Substitutions in a nanobody directed at a WIYLD domain

The target was a WIYLD domain-containing protein from flowering plants (Mesangiospermae), possibly one domain of a larger chain.

Target sequence: MIHKITESAMTPNPRVGNAFKAMRALGISEQTVRPVLKKLLKLYDKNWELIEEENYRVLADAIFDNSEDKVGSNCFQ

The binder was a nanobody of 125 residues.

Starting sequence: QVQLVESGGGSVQAGGSLRLSCAASGSLSGIASLGWFRQAPGKEREGVAALSRLTDRTYYADSVKGRFTVSLDNAKNTVYLQMNSLKPEDTALYYCAALKVFGSRYFRLDSVAYWGQGTQVTVSA

Predicted structure:
Amino acid sequence: MIHKITESAMTPNPRVGNAFKAMRALGISEQTVRPVLKKLLKLYDKNWELIEEENYRVLADAIFDNSEDKVGSNCFQ
Amino acid sequence: QVQLVESGGGSVQAGGSLRLSCAASGSLSGIASLGWFRQAPGKEREGVAALSRLTDRTYYADSVKGRFTVSLDNAKNTVYLQMNSLKPEDTALYYCAALKVFGSRYFRLDSVAYWGQGTQVTVSA
Repeated sequence: MIHKITESAMTPNPRVGNAFKAMRALGISEQTVRPVLKKLLKLYDKNWELIEEENYRVLADAIFDNSEDKVGSNCFQ
Repeated sequence: QVQLVESGGGSVQAGGSLRLSCAASGSLSGIASLGWFRQAPGKEREGVAALSRLTDRTYYADSVKGRFTVSLDNAKNTVYLQMNSLKPEDTALYYCAALKVFGSRYFRLDSVAYWGQGTQVTVSA
């Protein structure tokens, strides 16, 4: 028995996986992203293109809005 | 795609109150926040208040905090601005705005996807 069958138990939607990957690059865990992404998809009528725009900027913004207020300096673009 | 229609502007004496309404029509898909901006004569347009459609959290400019309240009636797709303790410096053209952003970028002009036509508020001393 060489094959481990873990992929068939839970196969993520590829777009969900891409969103997790993009947020992980910002240091944001899948556990944090998942509930916000679900709410955002519902709000945007599951329009993934609007969420994916600008490398998931609206998702990142939504995650930071869902946490405590941003601390520190003004915007460093 | 989104039309915003403001109402409720007018003239009031200092210390008075007004309530602005903004009816939103069309698809709000892609609209993260709703808010209010204002432009006083000779000044640049500035953010006043915003409400996140995701969390219902509200944000205010320091100059209006404690006096103004933004709220949303989801059944009517109508956002309100309750303005209490009005001052002459609150005199401005008030604009409803639909924003594609959440968080601290609420008050940047380049974050606004759709504007209303504006409603005048005049506060006399």

The site was mostly helical, with nonpolar and aromatic residues such as L40, L43, Y44, V58 and A62 beside the acidic D61, D65 and D69. Numbering runs sequentially along each chain and follows no antibody scheme. All structures and outcomes reflect how a predictive model saw the interface, and none was measured. Each step modified the incumbent, the best design up to that point. Substituted residues always belong to the binder.

1. The first step combined R53->P and L54->V in CDR2 with R108->F in CDR3. R53 had rested against target L43 and L54 against K39 and A62, while R108 had no stable partner. The predicted effect was negative, and the starting design remained the incumbent. The binder shifted: P53 still met L43, V54 moved to L40, and binder F102 lost L40. Valine may have been too short to replace leucine, although proline could also have reshaped the loop.

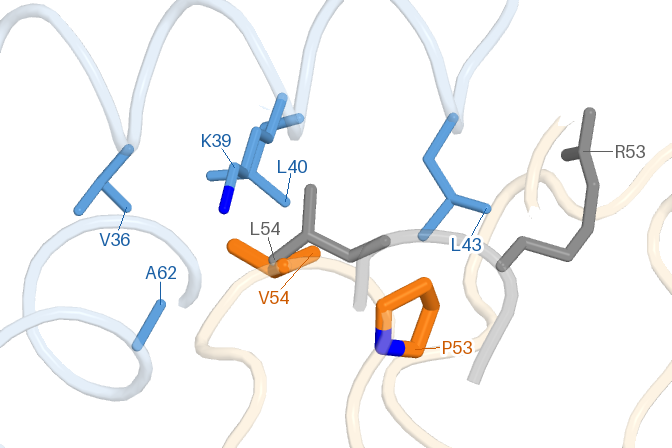
L54->V and R53->P near target K39, L40, L43 and A62, with old side chains gray, new ones orange and target residues blue. Throughout, dashed lines are the polar contacts of just the one model drawn; the text counts only contacts that most of the models share.

2. T55->R in CDR2 came with K100->W and S104->Q in CDR3. T55 had hydrogen-bonded to target D65 and touched N66, K100 had grazed Y44 and V58, and S104 had no regular contact. This poorer predicted binder was discarded. It could not be placed reliably, perhaps because the threonine's bond was gone or the tryptophan lacked room.

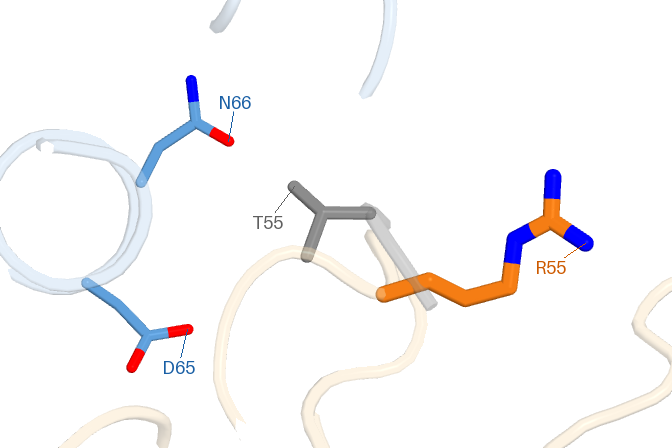
T55->R beside target D65 and N66.

3. R53->L changed the neighbor of target L43, and F102->P replaced the CDR3 ring that lay against L40, V58, D61, A62 and D65. The predicted effect was strongly negative, and neither was kept. No dependable arrangement emerged. Proline would cover little of the ring's surface and would constrain the backbone, making it the likelier cause.

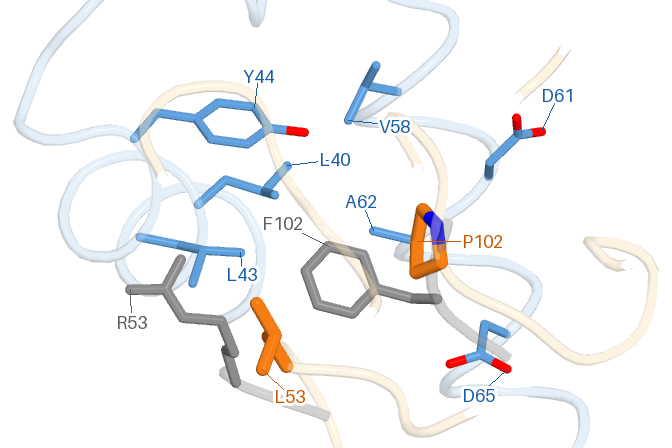
F102->P and R53->L among target L40, L43, V58, D61, A62 and D65.

4. G30->S in CDR1 accompanied S104->T and Y106->H in CDR3. G30 had brushed target Y44 and L50, Y106 had brushed D65, and S104 had no consistent partner. The variant was rejected as a poorer predicted binder. Its placement was uncertain, which such faint original contacts do not explain.

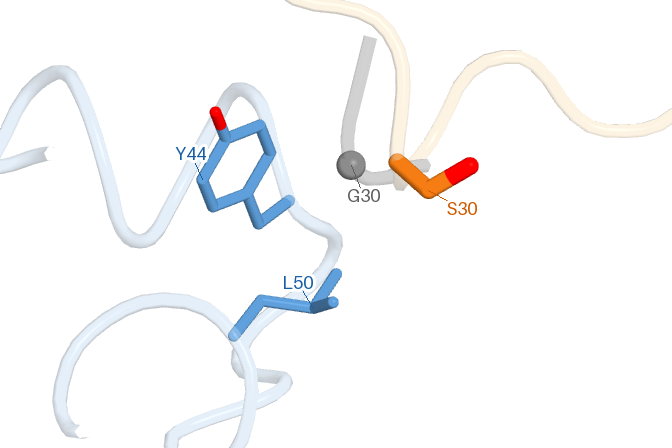
G30->S beside target Y44 and L50.

5. Both G30->L and I31->V lay in CDR1, where G30 had lightly touched target Y44 and L50, and I31 had done the same with L43 and Y44. The incumbent stayed, since the predicted effect was negative. L30 gained packing against L50 and V31 remained peripheral, but binder S29 lost its hydrogen bond to the Y44 backbone and F102 lost D65. Together with step 4, this suggested that the loop benefited from glycine's small size or flexibility.

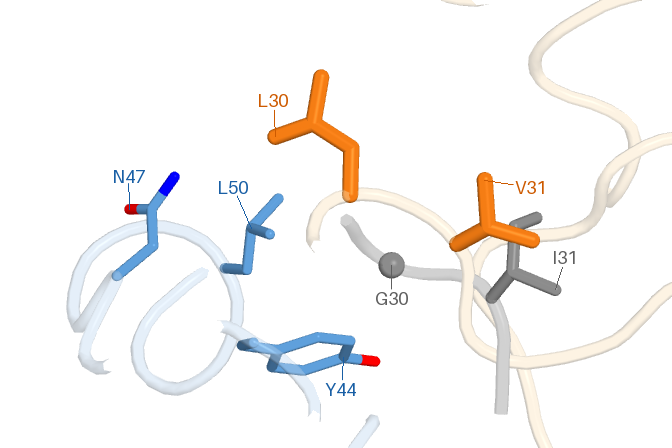
G30->L and I31->V near target Y44, N47 and L50.

6. R57->E and Y59->I in CDR2 were joined by R105->Y in CDR3. Binder R57 had skimmed target D65 and D69, and Y59 had hydrogen-bonded to D65. R105 had formed a salt bridge with D61 while lying near the target's own, like-charged R57. The result, a much poorer predicted binder, was dropped. Its orientation was unresolved, plausibly because two positive charges and a hydroxyl had been removed, and a negative charge added, opposite an acidic surface.

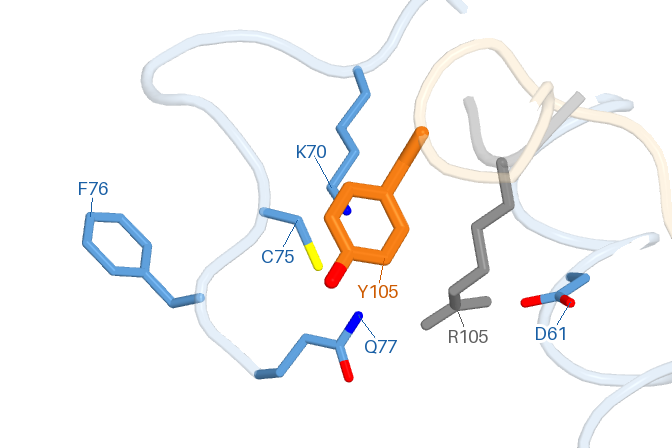
R105->Y with target D61, K70 and F76, the variant laid onto the earlier design's pose.

7. This step introduced A32->P, L54->F and R108->F. A32 in CDR1 had just reached target Y44, L54 had lain against K39 and A62, and R108 had no lasting contact. The predicted effect was markedly negative, so the incumbent stood. No trustworthy complex was obtained. A rigid ring at 54 might have crowded the target helices, or proline might have distorted CDR1.

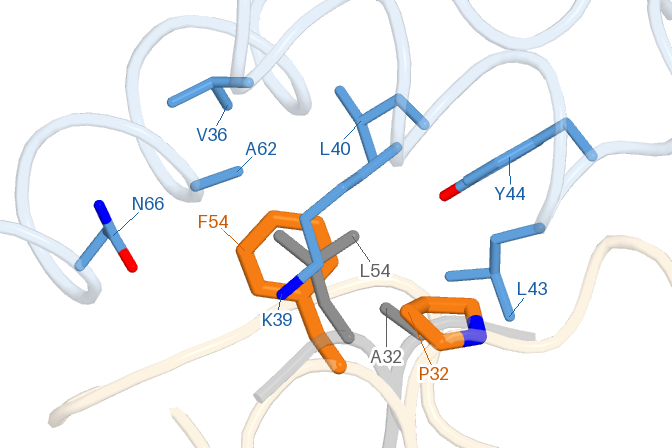
L54->F and A32->P near target K39, L40, Y44 and A62.

8. K100->W was paired with F102->I. The lysine had only grazed target Y44 and V58, whereas the phenylalanine had spanned L40, V58, D61, A62 and D65. The pair gave a far poorer predicted binder and was set aside. Its position on the target was unclear. Branched isoleucine may not have reproduced a flat ring's packing, but K100->W had also featured in the loss at step 2.

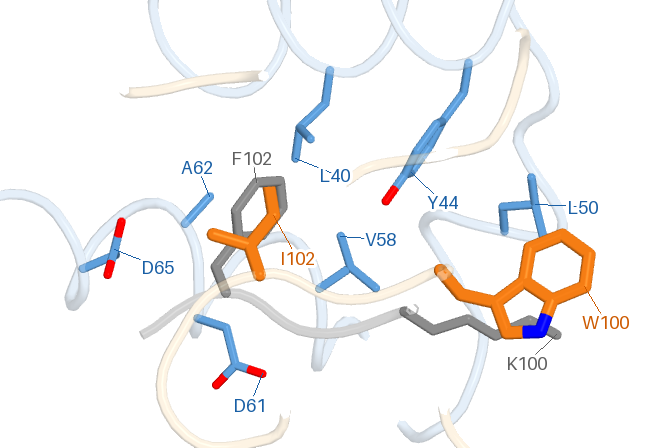
F102->I and K100->W among target L40, Y44, V58, D61 and A62.

9. G30->R placed a long, charged side chain where glycine had brushed target Y44 and L50, while T55->G removed the side chain that met D65 and N66. With a large negative predicted effect, both were abandoned. The binder found no well-defined position. Crowding in CDR1 and loss of the D65 hydrogen bond were both plausible causes.

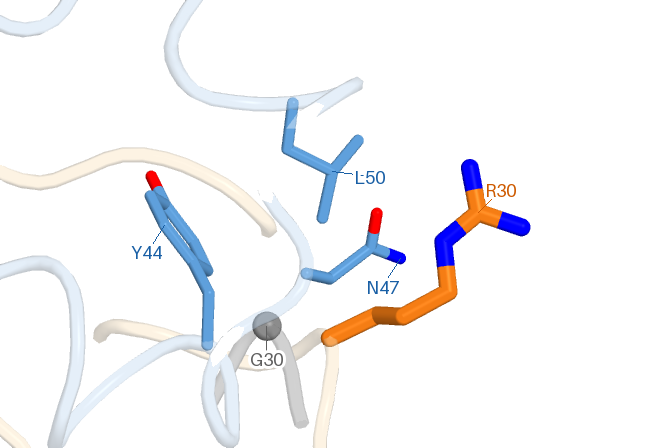
G30->R near target Y44, N47 and L50.

10. S29->P in CDR1 was tested with S104->Q. S29 had leaned on target Y44 and hydrogen-bonded to its backbone, while S104 had no fixed partner. The predicted effect was about neutral, and the incumbent was retained. P29 only skimmed L50, Q104 found no steady contact, and binder T55 lost N66. However, binder L54 gained L40 and K100 gained a backbone hydrogen bond to target R57, which may have offset the losses.

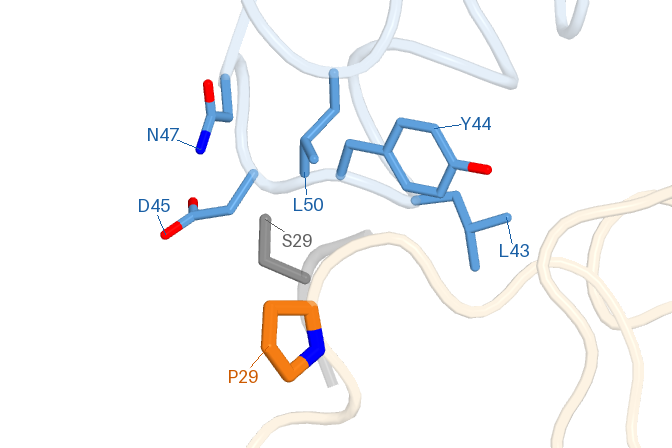
S29->P near target Y44, D45 and L50.

11. S52->R, R53->V and L54->F altered consecutive CDR2 residues. S52 had hydrogen-bonded to target D65, R53 had touched L43, and L54 had touched K39 and A62. This was a substantially poorer predicted binder and was not adopted. No reliable geometry resulted. Arginine could in principle pair with D65, but its bulk and that of phenylalanine may have overfilled this stretch.

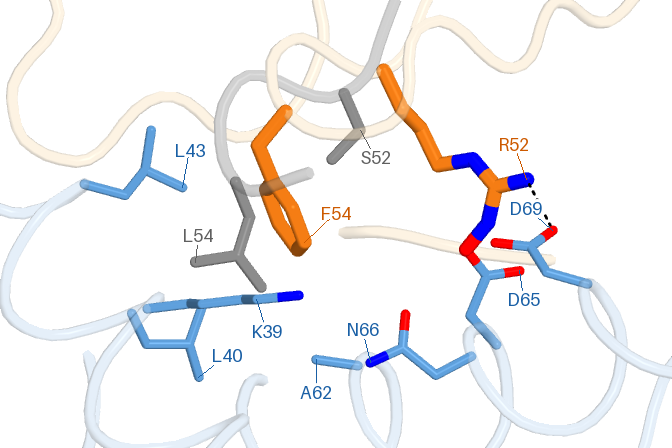
L54->F and S52->R near target K39, L40, A62 and D65.

12. S52->N and L54->M were combined with D110->E in CDR3. S52 had bonded to target D65, L54 had rested on K39 and A62, and D110 had no persistent contact. The predicted effect was positive, and all three entered the new incumbent. N52 preserved the D65 hydrogen bond, M54 added V36 to leucine's contacts, and E110 remained unengaged. Binder S29 gained a hydrogen bond to D45, and G30 and K100 gained backbone hydrogen bonds to target Y44 and R57 respectively, although T55 lost N66. Flexible, unbranched methionine may have fitted better than valine or phenylalanine, but its contribution was not isolated.

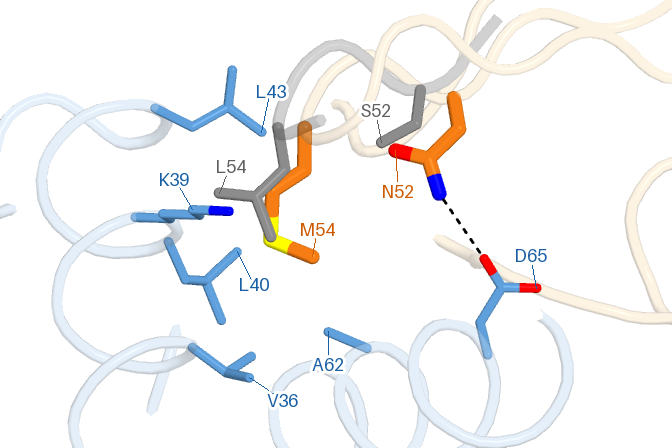
L54->M and S52->N near target V36, K39, A62 and D65.

13. S29->Y, F102->L and Y106->G were applied together. S29 had engaged target Y44 and D45, F102 had covered L40, V58, D61 and A62, and Y106 had grazed D65. A much poorer predicted binder resulted, leaving the incumbent unchanged. The complex was ill-defined. As in steps 3 and 8, loss of the ring at 102 was a likely contributor, though never tested alone.

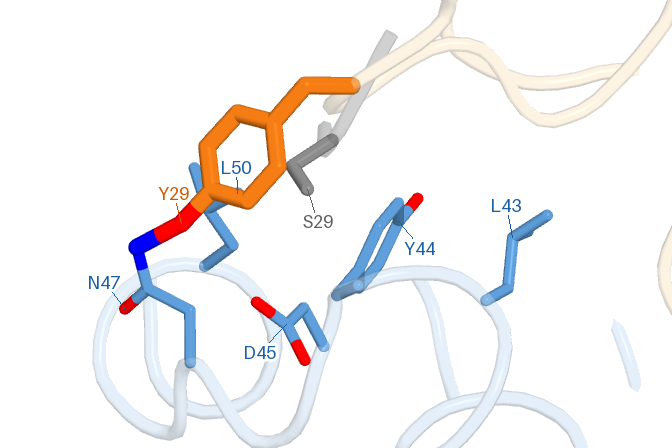
S29->Y near target L43, Y44 and D45.

14. S29->T added a methyl group to the residue bonded to target Y44 and D45. G103->V replaced a CDR3 glycine whose backbone had hydrogen-bonded to D65. The predicted effect was severely negative, and neither went forward. No convincing placement was found. Since position 29 had accepted proline in step 10, suspicion fell more on valine, which could have obstructed the backbone's approach to the target.

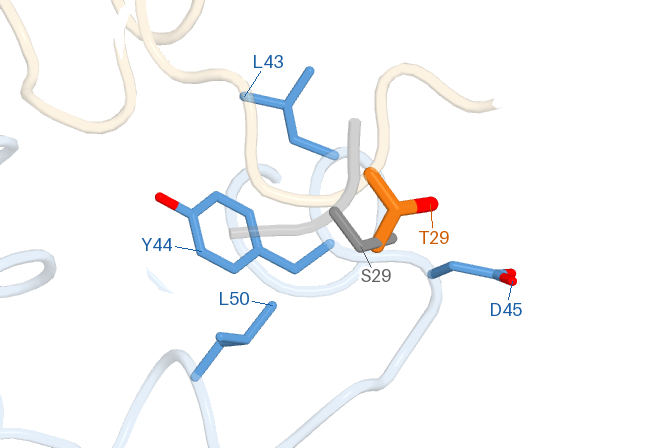
S29->T near target L43, Y44 and D45.

15. R57->Y and Y59->S in CDR2 accompanied V101->E in CDR3. Binder R57 had formed a salt bridge with target D69, Y59 had hydrogen-bonded to D65, and V101 had brushed target R57 and D61. The variant proved a poorer predicted binder and was discarded. The binder shifted, with Y57 merely skimming D69 and S59 losing steady contact. E101 paired with target R57 but lay near the like-charged D61. Binder R105 moved away from target R57 and exchanged D61 for E68, while K100 lost its backbone bond. The new salt bridges apparently did not repay these losses.

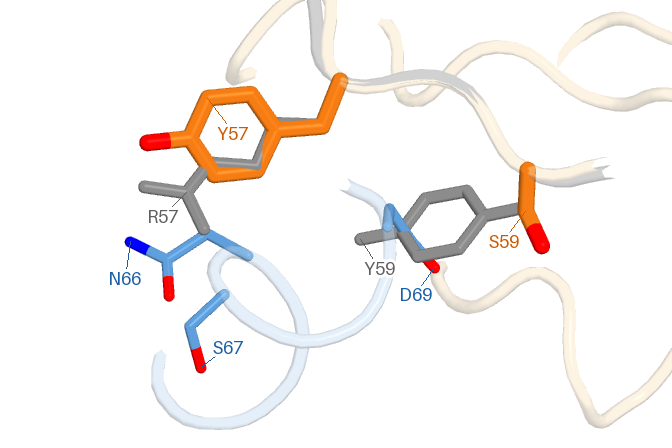
R57->Y and Y59->S near target N66, S67 and D69, the old binder laid onto the new pose.

16. I31->V in CDR1 was paired with Y106->R in CDR3. Both original residues had made only glancing contacts, I31 with target L43 and Y44, and Y106 with D65. The result was a far better predicted binder and became the incumbent. R106 formed a salt bridge with D65, while V31 remained marginal. Binder F102 gained L43, and both F102 and G103 made backbone hydrogen bonds to D61, although R105 lost its salt bridge there. Arginine probably helped seat CDR3 on the acidic helix, but a contribution from valine could not be excluded.

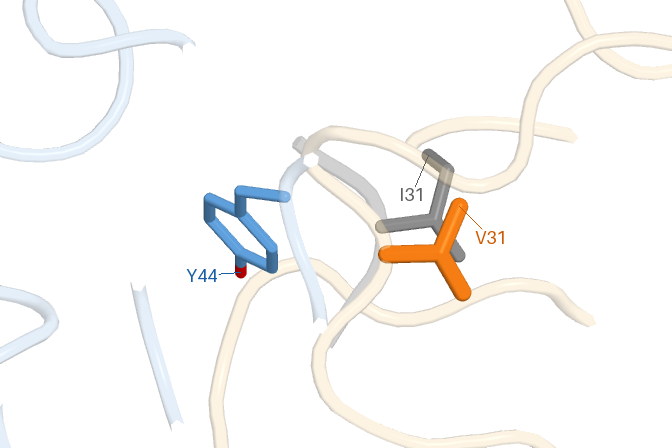
I31->V beside target Y44.

The design from step 16 was the best overall, carrying I31->V, S52->N, L54->M, Y106->R and D110->E. It was a far better predicted binder than the starting design, and its interface was modelled with confidence.

Final sequence: QVQLVESGGGSVQAGGSLRLSCAASGSLSGVASLGWFRQAPGKEREGVAALNRMTDRTYYADSVKGRFTVSLDNAKNTVYLQMNSLKPEDTALYYCAALKVFGSRRFRLESVAYWGQGTQVTVSA

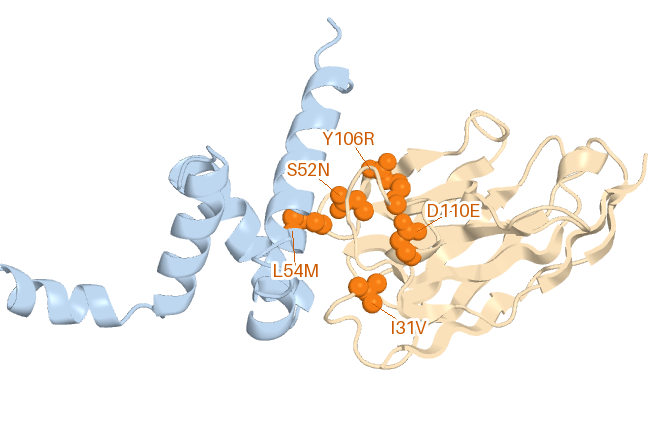
The final complex, with the target pale blue, the binder pale orange and side chains that differ from the start as orange spheres.

The predictions favored a nonpolar center flanked by partners for the target's acids. At the center, they favored phenylalanine at binder position 102, against target L40, L43, V58, D61 and A62, and flexible methionine at 54, against V36, K39, L40 and A62, with binder R53 resting on L43. Target D65 was served by binder N52, Y59 and R106, and D69 by binder R57 and Y59, so hydrogen-bond donors and positive charges suited those positions. Small residues at binder 29, 30 and 103 allowed close hydrogen bonding to target Y44, D45 and D61, while the backbone at binder 100 bonded to target R57.

The predictions disfavored replacing F102, enlarging G30 or G103, placing an aromatic ring at 54 or 100, and stripping the binder of groups that met D65 and D69. Because every substitution was made alongside others, these preferences remain inferences from combinations.